# A nanobody against an enoyl-CoA hydratase/isomerase

The surface covered by the binder was mostly helical, with a small contribution from loops, and it mixed nonpolar side chains with polar and charged ones. It belonged to an enoyl-CoA hydratase/isomerase family protein from Chloroflexota. All structures and outcomes here were computed predictions, not laboratory measurements.

Target sequence: MKNLLDNPQTLLIDIQGYVAYITLHRPQAKNAMNYAMIGELFDVFTALKSRPEIRAVVLSGAEGTFCAGGDIKEMRTSPVPASESACNLDAMLQAVNEAPQIVIAKIEGAALGGGLGLVCVSDVAISSETALFGLPEVRLGIAPSFISPYVLARIGLTRSRELMLTGRRFKGAEALNYGLVHQCCPADELDNAVAAVLADIQQCAPGAIAAIKALIFEVADKPPEVTLAYRADLLNALRAGEEAQEGMQSFSQKRPPKWSLKDES

Starting nanobody (VHH): QVQLQESGGGLVQAGGSLRLSCAASGYTFSLYDMAWYRQAPGKEREFVAAITTKHEPNYADSVKGRFTISRDNAKNTVYLQMNSLKPEDTAVYYCAAFFVDGGKLYSYWGQGTQVTVSS

Folding the sequences together gives this model.
């Protein structure tokens, strides 16, 4: 299979069937995001836009930690203007958030600061019970500026105020309760939980998944009347396409649609 | 920019035939699924027929066996052959072009052509 990035320095990338497994790989730094990792994530998710045969992405961290946040050493020694830094990190978060694939975050160890921000741009997040979450920027005298729109969208205004302004840490059960993650289980059950989500995705038309993600973001912050023409056009476009023809035909014929069949040969 | 222009509408007796054409310009026609929709007065716009980039047609149940959609990529034109027309086929017929790339929708609509079927 063709890889998504040539010779990555901060990521491990393994494509198996329709799934891209992307592992954050700076274990000596608890997978903290430096500029190189941000750039590589942006490049990978940009490449994914032209890889429709990849239907899902599983994002995880190497050696038992998801992502401990931004690289503080790099931040202290790099006097890049906030607007320039914002473009790189913001562009990467937007690329993950808007990926045409379903993005699954498999979380153990820690997801802090920018790492929590990365969870917020996943479509499905599954956490170990012992994973540690938090927005510690306030305790460092800085702010979670560039992840803040995604955090607010994910867990709402009231909870975001409490977590952003205290910097307190919390674990998987609270992350589930806050809507940061969708499932919480023992660490040794994470792979089985991811496999169950992938089984659901196998039942889903890939083009419809990509269109639904775009639909969600197009309508989320707008009055219904503003989006009516877009919503009607999207449905018309999908109904005219091959996936809808196959989906409706397979339903009428009481058989599984082609995209749901395992490649068992 | 992208333009779709319908033609071939008109007045016809029940049981008659019409052929609609939709000429496309300003884009790579072969990338788009093409479709016909119709809207009768006071009603919602409804699907009639579509033809994919792979020339695979699909029809609404109300027109199957009577209407035939086709496309000519060399002429950037989609056609709707309408046979055995009924008064309930009276509507404005719209040509549409759709392309979904990485979830992003590109859609274009023609201005419509009137078809009137008298009993």
């Amino acid at each position: 299979m063709k890889n998504l990035l040539d010779n990555p320095q901060t990521l491990l990338i393994d494509i198996q069937g329709y799934v891209a497994y992307i592992t954050l790989h700076r274990p000596q730094a608890k997978n903290a995001m430096n500029y190189a990792m941000i750039g590589e994530l942006f490049d990978v998710f940009t490449a994914l836009k032209s890889r429709p045969e990849i239907r899902a992405v599983v994002l995880s961290g190497a050696e038992g930690t998801f992502c401990a946040g931004g690289d503080i050493k790099e931040m202290r020694t790099s006097p890049v203007p906030a607007s320039e830094s914002a473009c790189n990190l913001d562009a990467m978060l937007q690329a993950v958030n808007e990926a045409p694939q379903i993005v699954i975050a498999k979380i153990e160890g820690a997801a802090l600061g920018g790492g929590l921000g990365l969870v917020c741009v996943s479509d499905v997040a599954i956490s170990s019970e012992t994973a540690l979450f938090g927005l510690p920027e306030v305790r460092l005298g800085i702010a979670p500026s560039f992840i803040s729109p995604y955090v607010l969208a994910r867990i709402g205004l009231t909870r975001s105020r409490e977590l952003m302004l205290t910097g307190r840490r919390f674990k998987g059960a609270e992350a589930l309760n806050y809507g940061l993650v969708h499932q919480c289980c023992p660490a040794d059950e994470l792979d089985n939980a991811v496999a169950a989500v992938l089984a659901d995705i196998q039942q889903c038309a890939p083009g419809a998944i990509a269109a639904i993600k775009a639909l969600i973001f197009e309508v989320a912050d707008k009055p219904p009347e503003v989006t009516l023409a877009y919503r009607a056009d999207l449905l018309n476009a999908l109904r005219a396409g091959e996936e809808a023809q196959e989906g409706m035909q397979s339903f009428s014929q009481k058989r599984p649609p082609k995209w749901s069949l395992k490649d068992e040969s | 920019q992208v333009q779709l222009q319908e033609s071939g509408g008109g007045l016809v007796q029940a049981g008659g035939s019409l052929r609609l054409s939709c000429a496309a310009s300003g884009y790579t026609f072969s990338l788009y699924d093409m479709a016909w929709y119709r809207q009768a007065p006071g009603k919602e716009r409804e699907f009639v027929a579509a033809i994919t980039t792979k020339h695979e047609p699909n029809y609404a149940d109300s027109v199957k066996g009577r209407f035939t959609i086709s496309r000519d990529n060399a002429k950037n034109t989609v056609y709707l052959q309408m046979n055995s027309l009924k008064p309930e086929d009276t509507a404005v017929y719209y040509c549409a072009a759709f392309f979904v790339d990485g979830g992003k929708l590109y859609s274009y609509w023609g201005q419509g052509t009137q078809v009137t079927v008298s009993s």

Numbering ran sequentially along each chain, without an antibody scheme. Each mutant was made from, and compared with, the best design so far, called the reference. The first reference was the starting nanobody, whose placement on the target was uncertain.

## 1. F98->I

The predicted binding verdict on F98->I, in the binder's CDR3, was unfavorable. An aromatic ring gave way to a smaller, branched side chain. Neither version had a reliable pose, so contacts could not explain the loss.

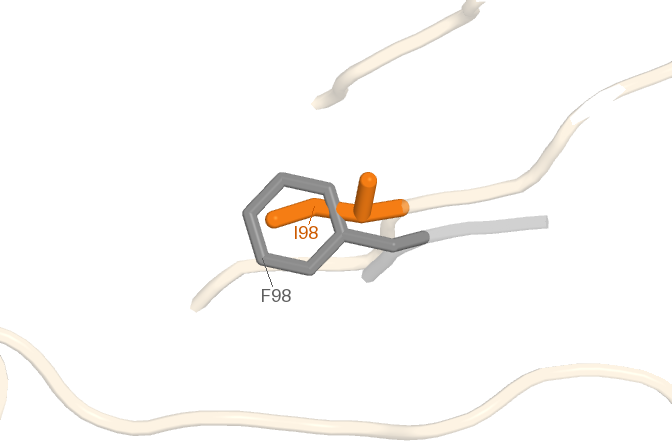
F98->I, with the old binder overlaid on the new pose, the old side chain gray and the new orange; target residues, blue in other close-ups, were too distant to draw. In every panel, a dashed line is a polar contact in that particular model; the description keeps to bonds found in a majority of the models.

## 2. S107->R

If tested, S107->R in CDR3 was expected to come out behind the reference. It replaced a small hydroxyl-bearing side chain with a long, positive one, and the binder's placement stayed unresolved.

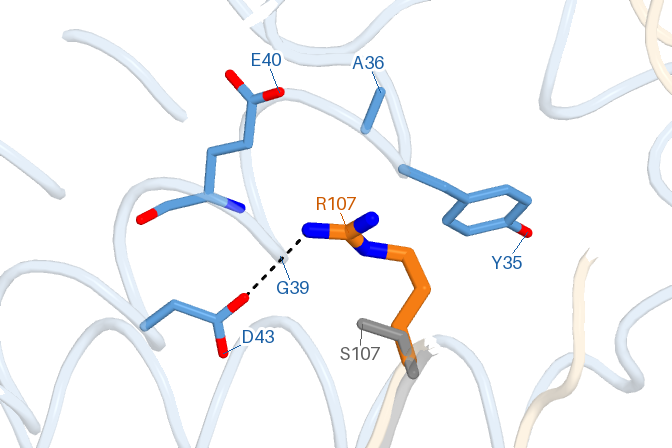
S107->R, with the old binder overlaid on the new pose, near target Y35, E40 and D43.

## 3. G102->W

After G102->W in CDR3, the binder showed a loss in predicted affinity. Tryptophan added considerable bulk and restricted the backbone, but without a dependable pose neither effect could be blamed.

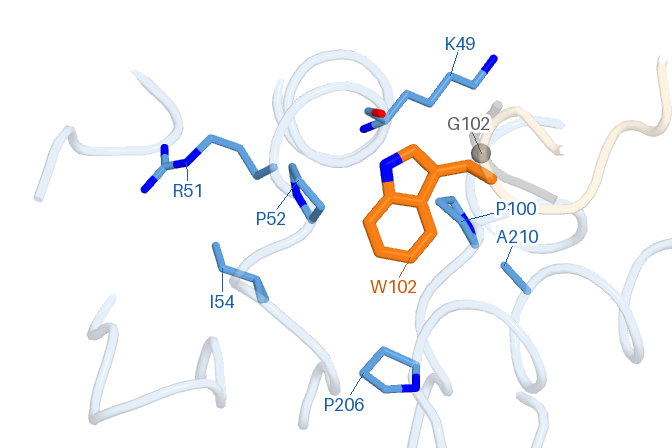
G102->W with target residues including K49, P100 and A210.

## 4. T52->R

T52->R in CDR2 rendered the nanobody a weaker predicted binder. A short polar side chain became long and charged, with no trustworthy contacts to compare before or after.

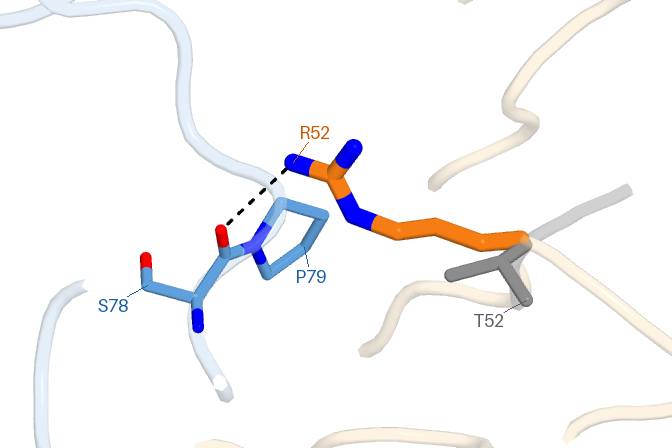
T52->R, with the old binder overlaid on the new pose, near target S78 and P79.

## 5. A50->Y

For A50->Y in CDR2, the computed verdict was that binding worsened. A phenol ring needs much more room than a methyl group, although the uncertain poses left crowding only a guess.

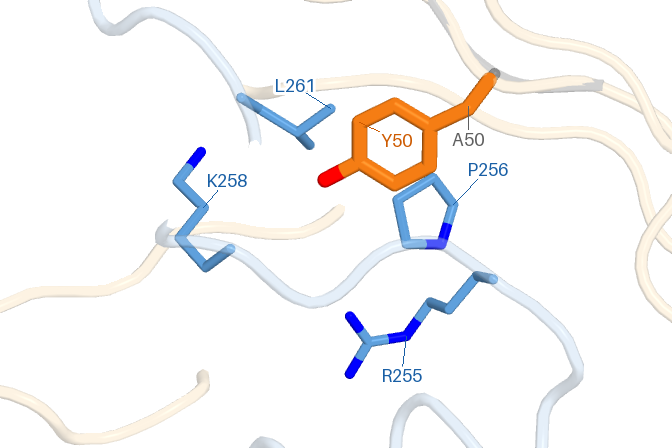
A50->Y, with the old binder overlaid on the new pose, near target R255, P256, K258 and L261.

## 6. K54->D

K54->D in CDR2 was predicted to trail the reference. It shortened the side chain and reversed its charge, but neither complex was defined well enough to reveal a cause.

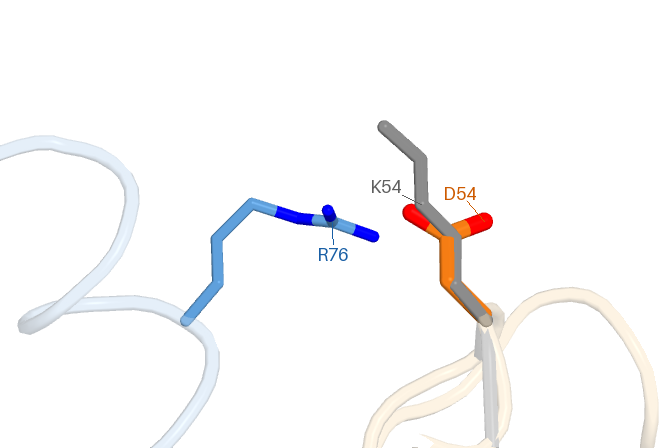
K54->D, with the old binder overlaid on the new pose, near target R76.

## 7. S107->F

After S107->F in CDR3, modelled affinity fell, and the pose remained doubtful. Both arginine and phenylalanine had now lost to serine, which suggested that this position preferred a small residue.

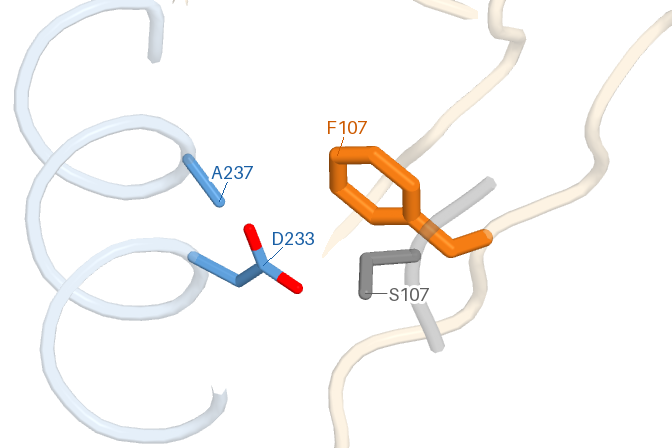
S107->F with target D233 and A237.

## 8. K54->R

K54->R in CDR2 made predicted binding weaker, again with no reliable contacts to explain it. Arginine preserved the positive charge, so charge alone did not appear to account for the preference for lysine. The starting nanobody remained the reference.

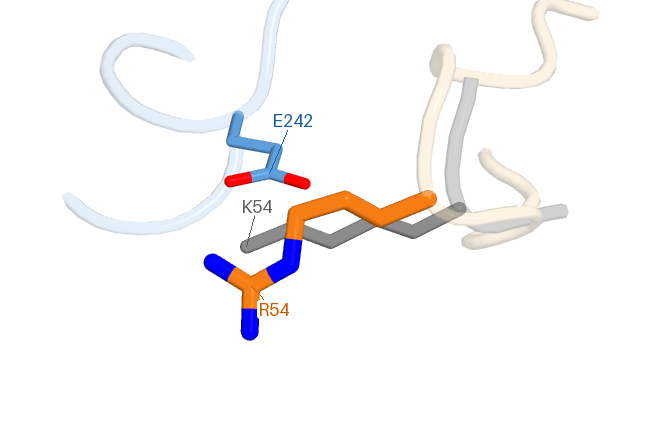
K54->R with target E242.

## 9. G102->A

The verdict on G102->A in CDR3 was improved predicted binding. The previously unplaced binder took a credible pose, with A102 resting against P100 in a target loop.

A methyl group suits proline's nonpolar ring, and alanine also limits backbone freedom. Either effect might have helped, whereas tryptophan had perhaps been too large. This mutant became the reference.

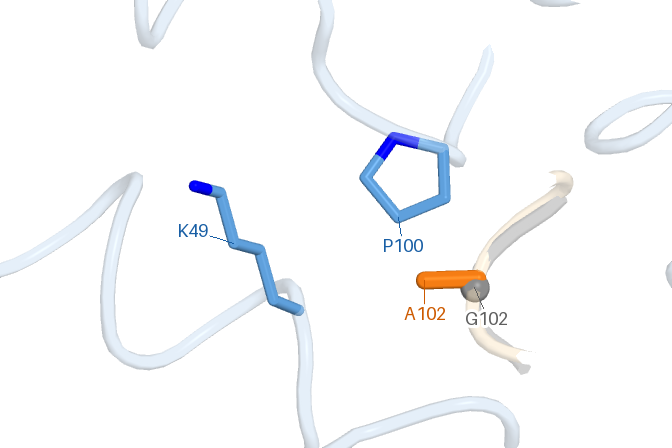
G102->A with target K49 and P100.

## 10. P57->L

In a test, P57->L in CDR2 was expected to fall far behind the reference. Binder P57 had only grazed target Q245, yet with leucine the pose became unreliable. So slight a contact hardly explained the loss; proline's ring may instead have held CDR2 in a useful shape.

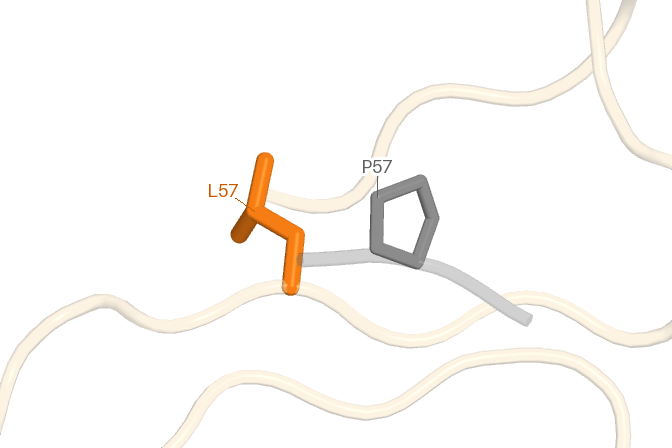
P57->L, with no target residue near enough to draw.

## 11. E56->N

After E56->N in CDR2, the binder showed a large gain in predicted affinity. Binder E56 had placed a negative charge near the likewise negative target E242. The neutral N56 lay against E242 and hydrogen-bonded to it.

Elsewhere, binder K54 lost its salt bridge to E242. Exchanging repulsion for a hydrogen bond apparently outweighed that cost, and the mutation was carried forward.

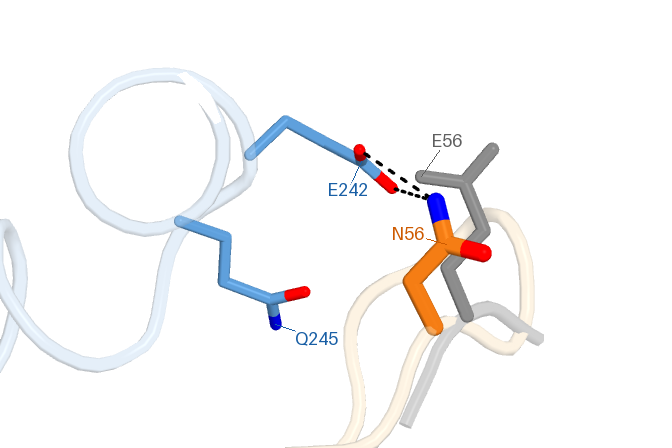
E56->N with target E242 and Q245.

## 12. F98->T

F98->T in CDR3 rendered predicted binding much weaker. The binder's phenyl ring had covered target N236, A237 and A240, while the threonine mutant could not be placed with confidence. Small alanines leave room for a broad ring to lie against a helix, and neither threonine nor, earlier, isoleucine seemed able to replace that ring.

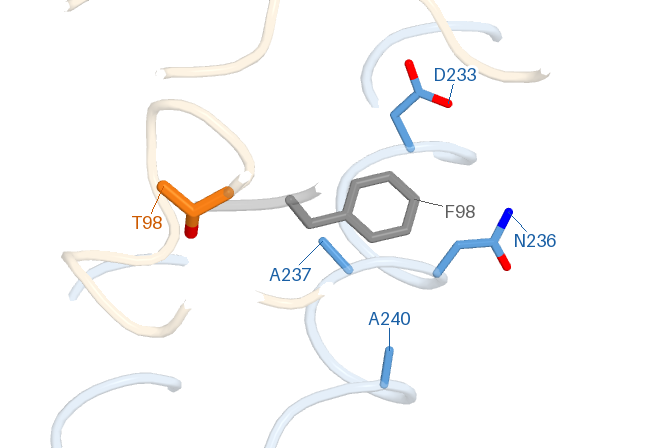
F98->T with target D233, N236, A237 and A240.

## 13. V100->I

For V100->I in CDR3, the computed verdict was that binding improved. Valine had merely brushed target A211 and A237, whereas isoleucine settled against A237 and L238. Its extra carbon probably filled this nonpolar patch better. The mutation joined the reference.

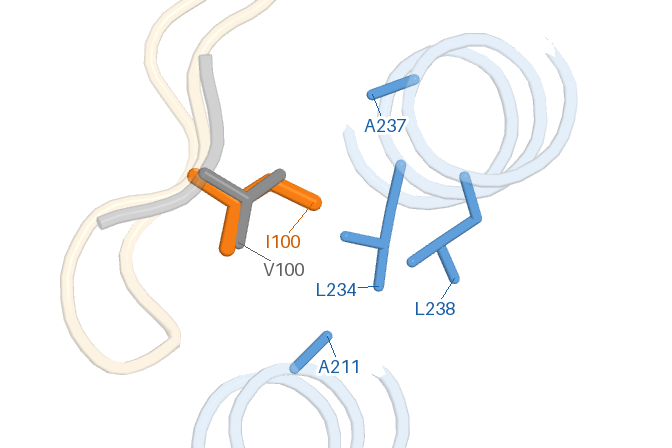
V100->I with target A211, L234, A237 and L238.

## 14. D33->N

D33->N in CDR1 was predicted to come out about level with the reference. Aspartate had skimmed target A240 and G241, and asparagine sat more snugly against A240. Neither the closer contact nor the removal of charge brought an evident benefit, so the reference kept D33.

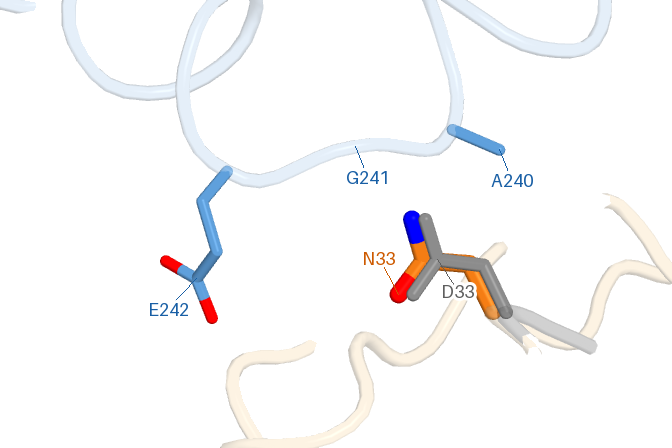
D33->N with target A240, G241 and E242.

## 15. L105->N

After L105->N in CDR3, predicted affinity dropped sharply. Leucine had nestled against target Y230, D233 and L234, but asparagine left the binder without a convincing pose. A polar amide was presumably a poor partner for the tyrosine ring and neighboring leucine. The reference kept L105.

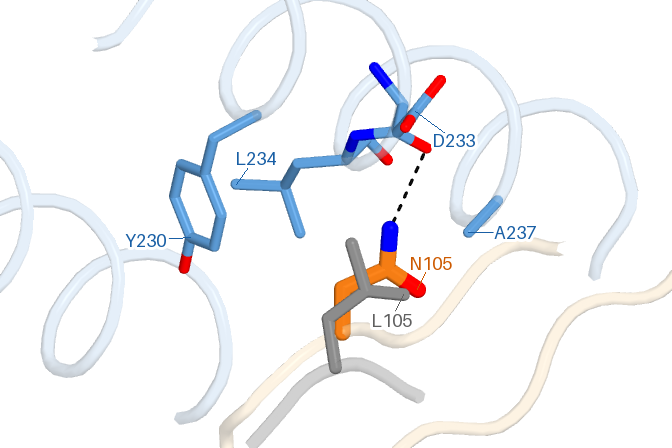
L105->N with target Y230, D233, L234 and A237.

## The design and its interface

The best design combined G102->A, E56->N and V100->I. Its predicted binding was far better than the starting nanobody's, although confidence in its interface was only moderate.

Final sequence: QVQLQESGGGLVQAGGSLRLSCAASGYTFSLYDMAWYRQAPGKEREFVAAITTKHNPNYADSVKGRFTISRDNAKNTVYLQMNSLKPEDTAVYYCAAFFIDAGKLYSYWGQGTQVTVSS

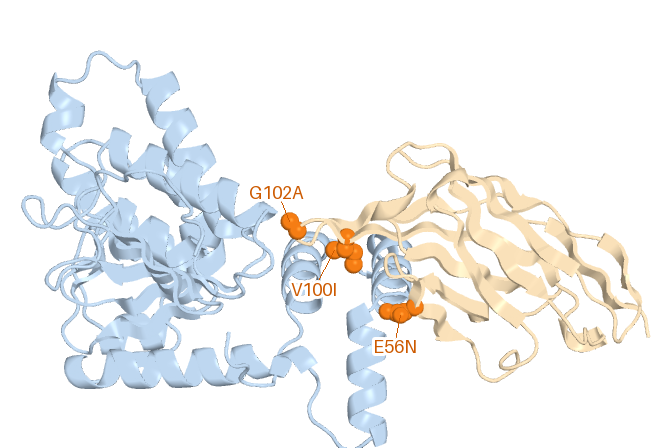
The whole final complex, with the target pale blue, the binder pale orange and side chains differing from the start as orange spheres.

On the target's nonpolar surface, the predictions favored hydrophobic CDR3 residues of well-matched size. These were an aromatic F98 over target N236, A237 and A240, I100 against target A237 and L238, a small A102 beside target P100, and L105 against target Y230 and L234.

Around the target's acidic residues, they favored neutral hydrogen-bond donors. Binder T52 and N56 bonded to target E242, with binder K54 alongside, while binder S107 and framework W109 bonded to target D233. The binder's framework Y37 also bonded to target N236, though neither framework residue was varied. In CDR2, a small A50 met target A240, and the backbone of P57 bonded to target Q245.

The predictions argued against a negative charge at binder position 56, bulky replacements at 50, 52, 102 or 107, and aspartate or arginine at 54. The steepest predicted losses came from giving up the proline at 57, or from putting small polar residues in place of the hydrophobic ones at 98 and 105.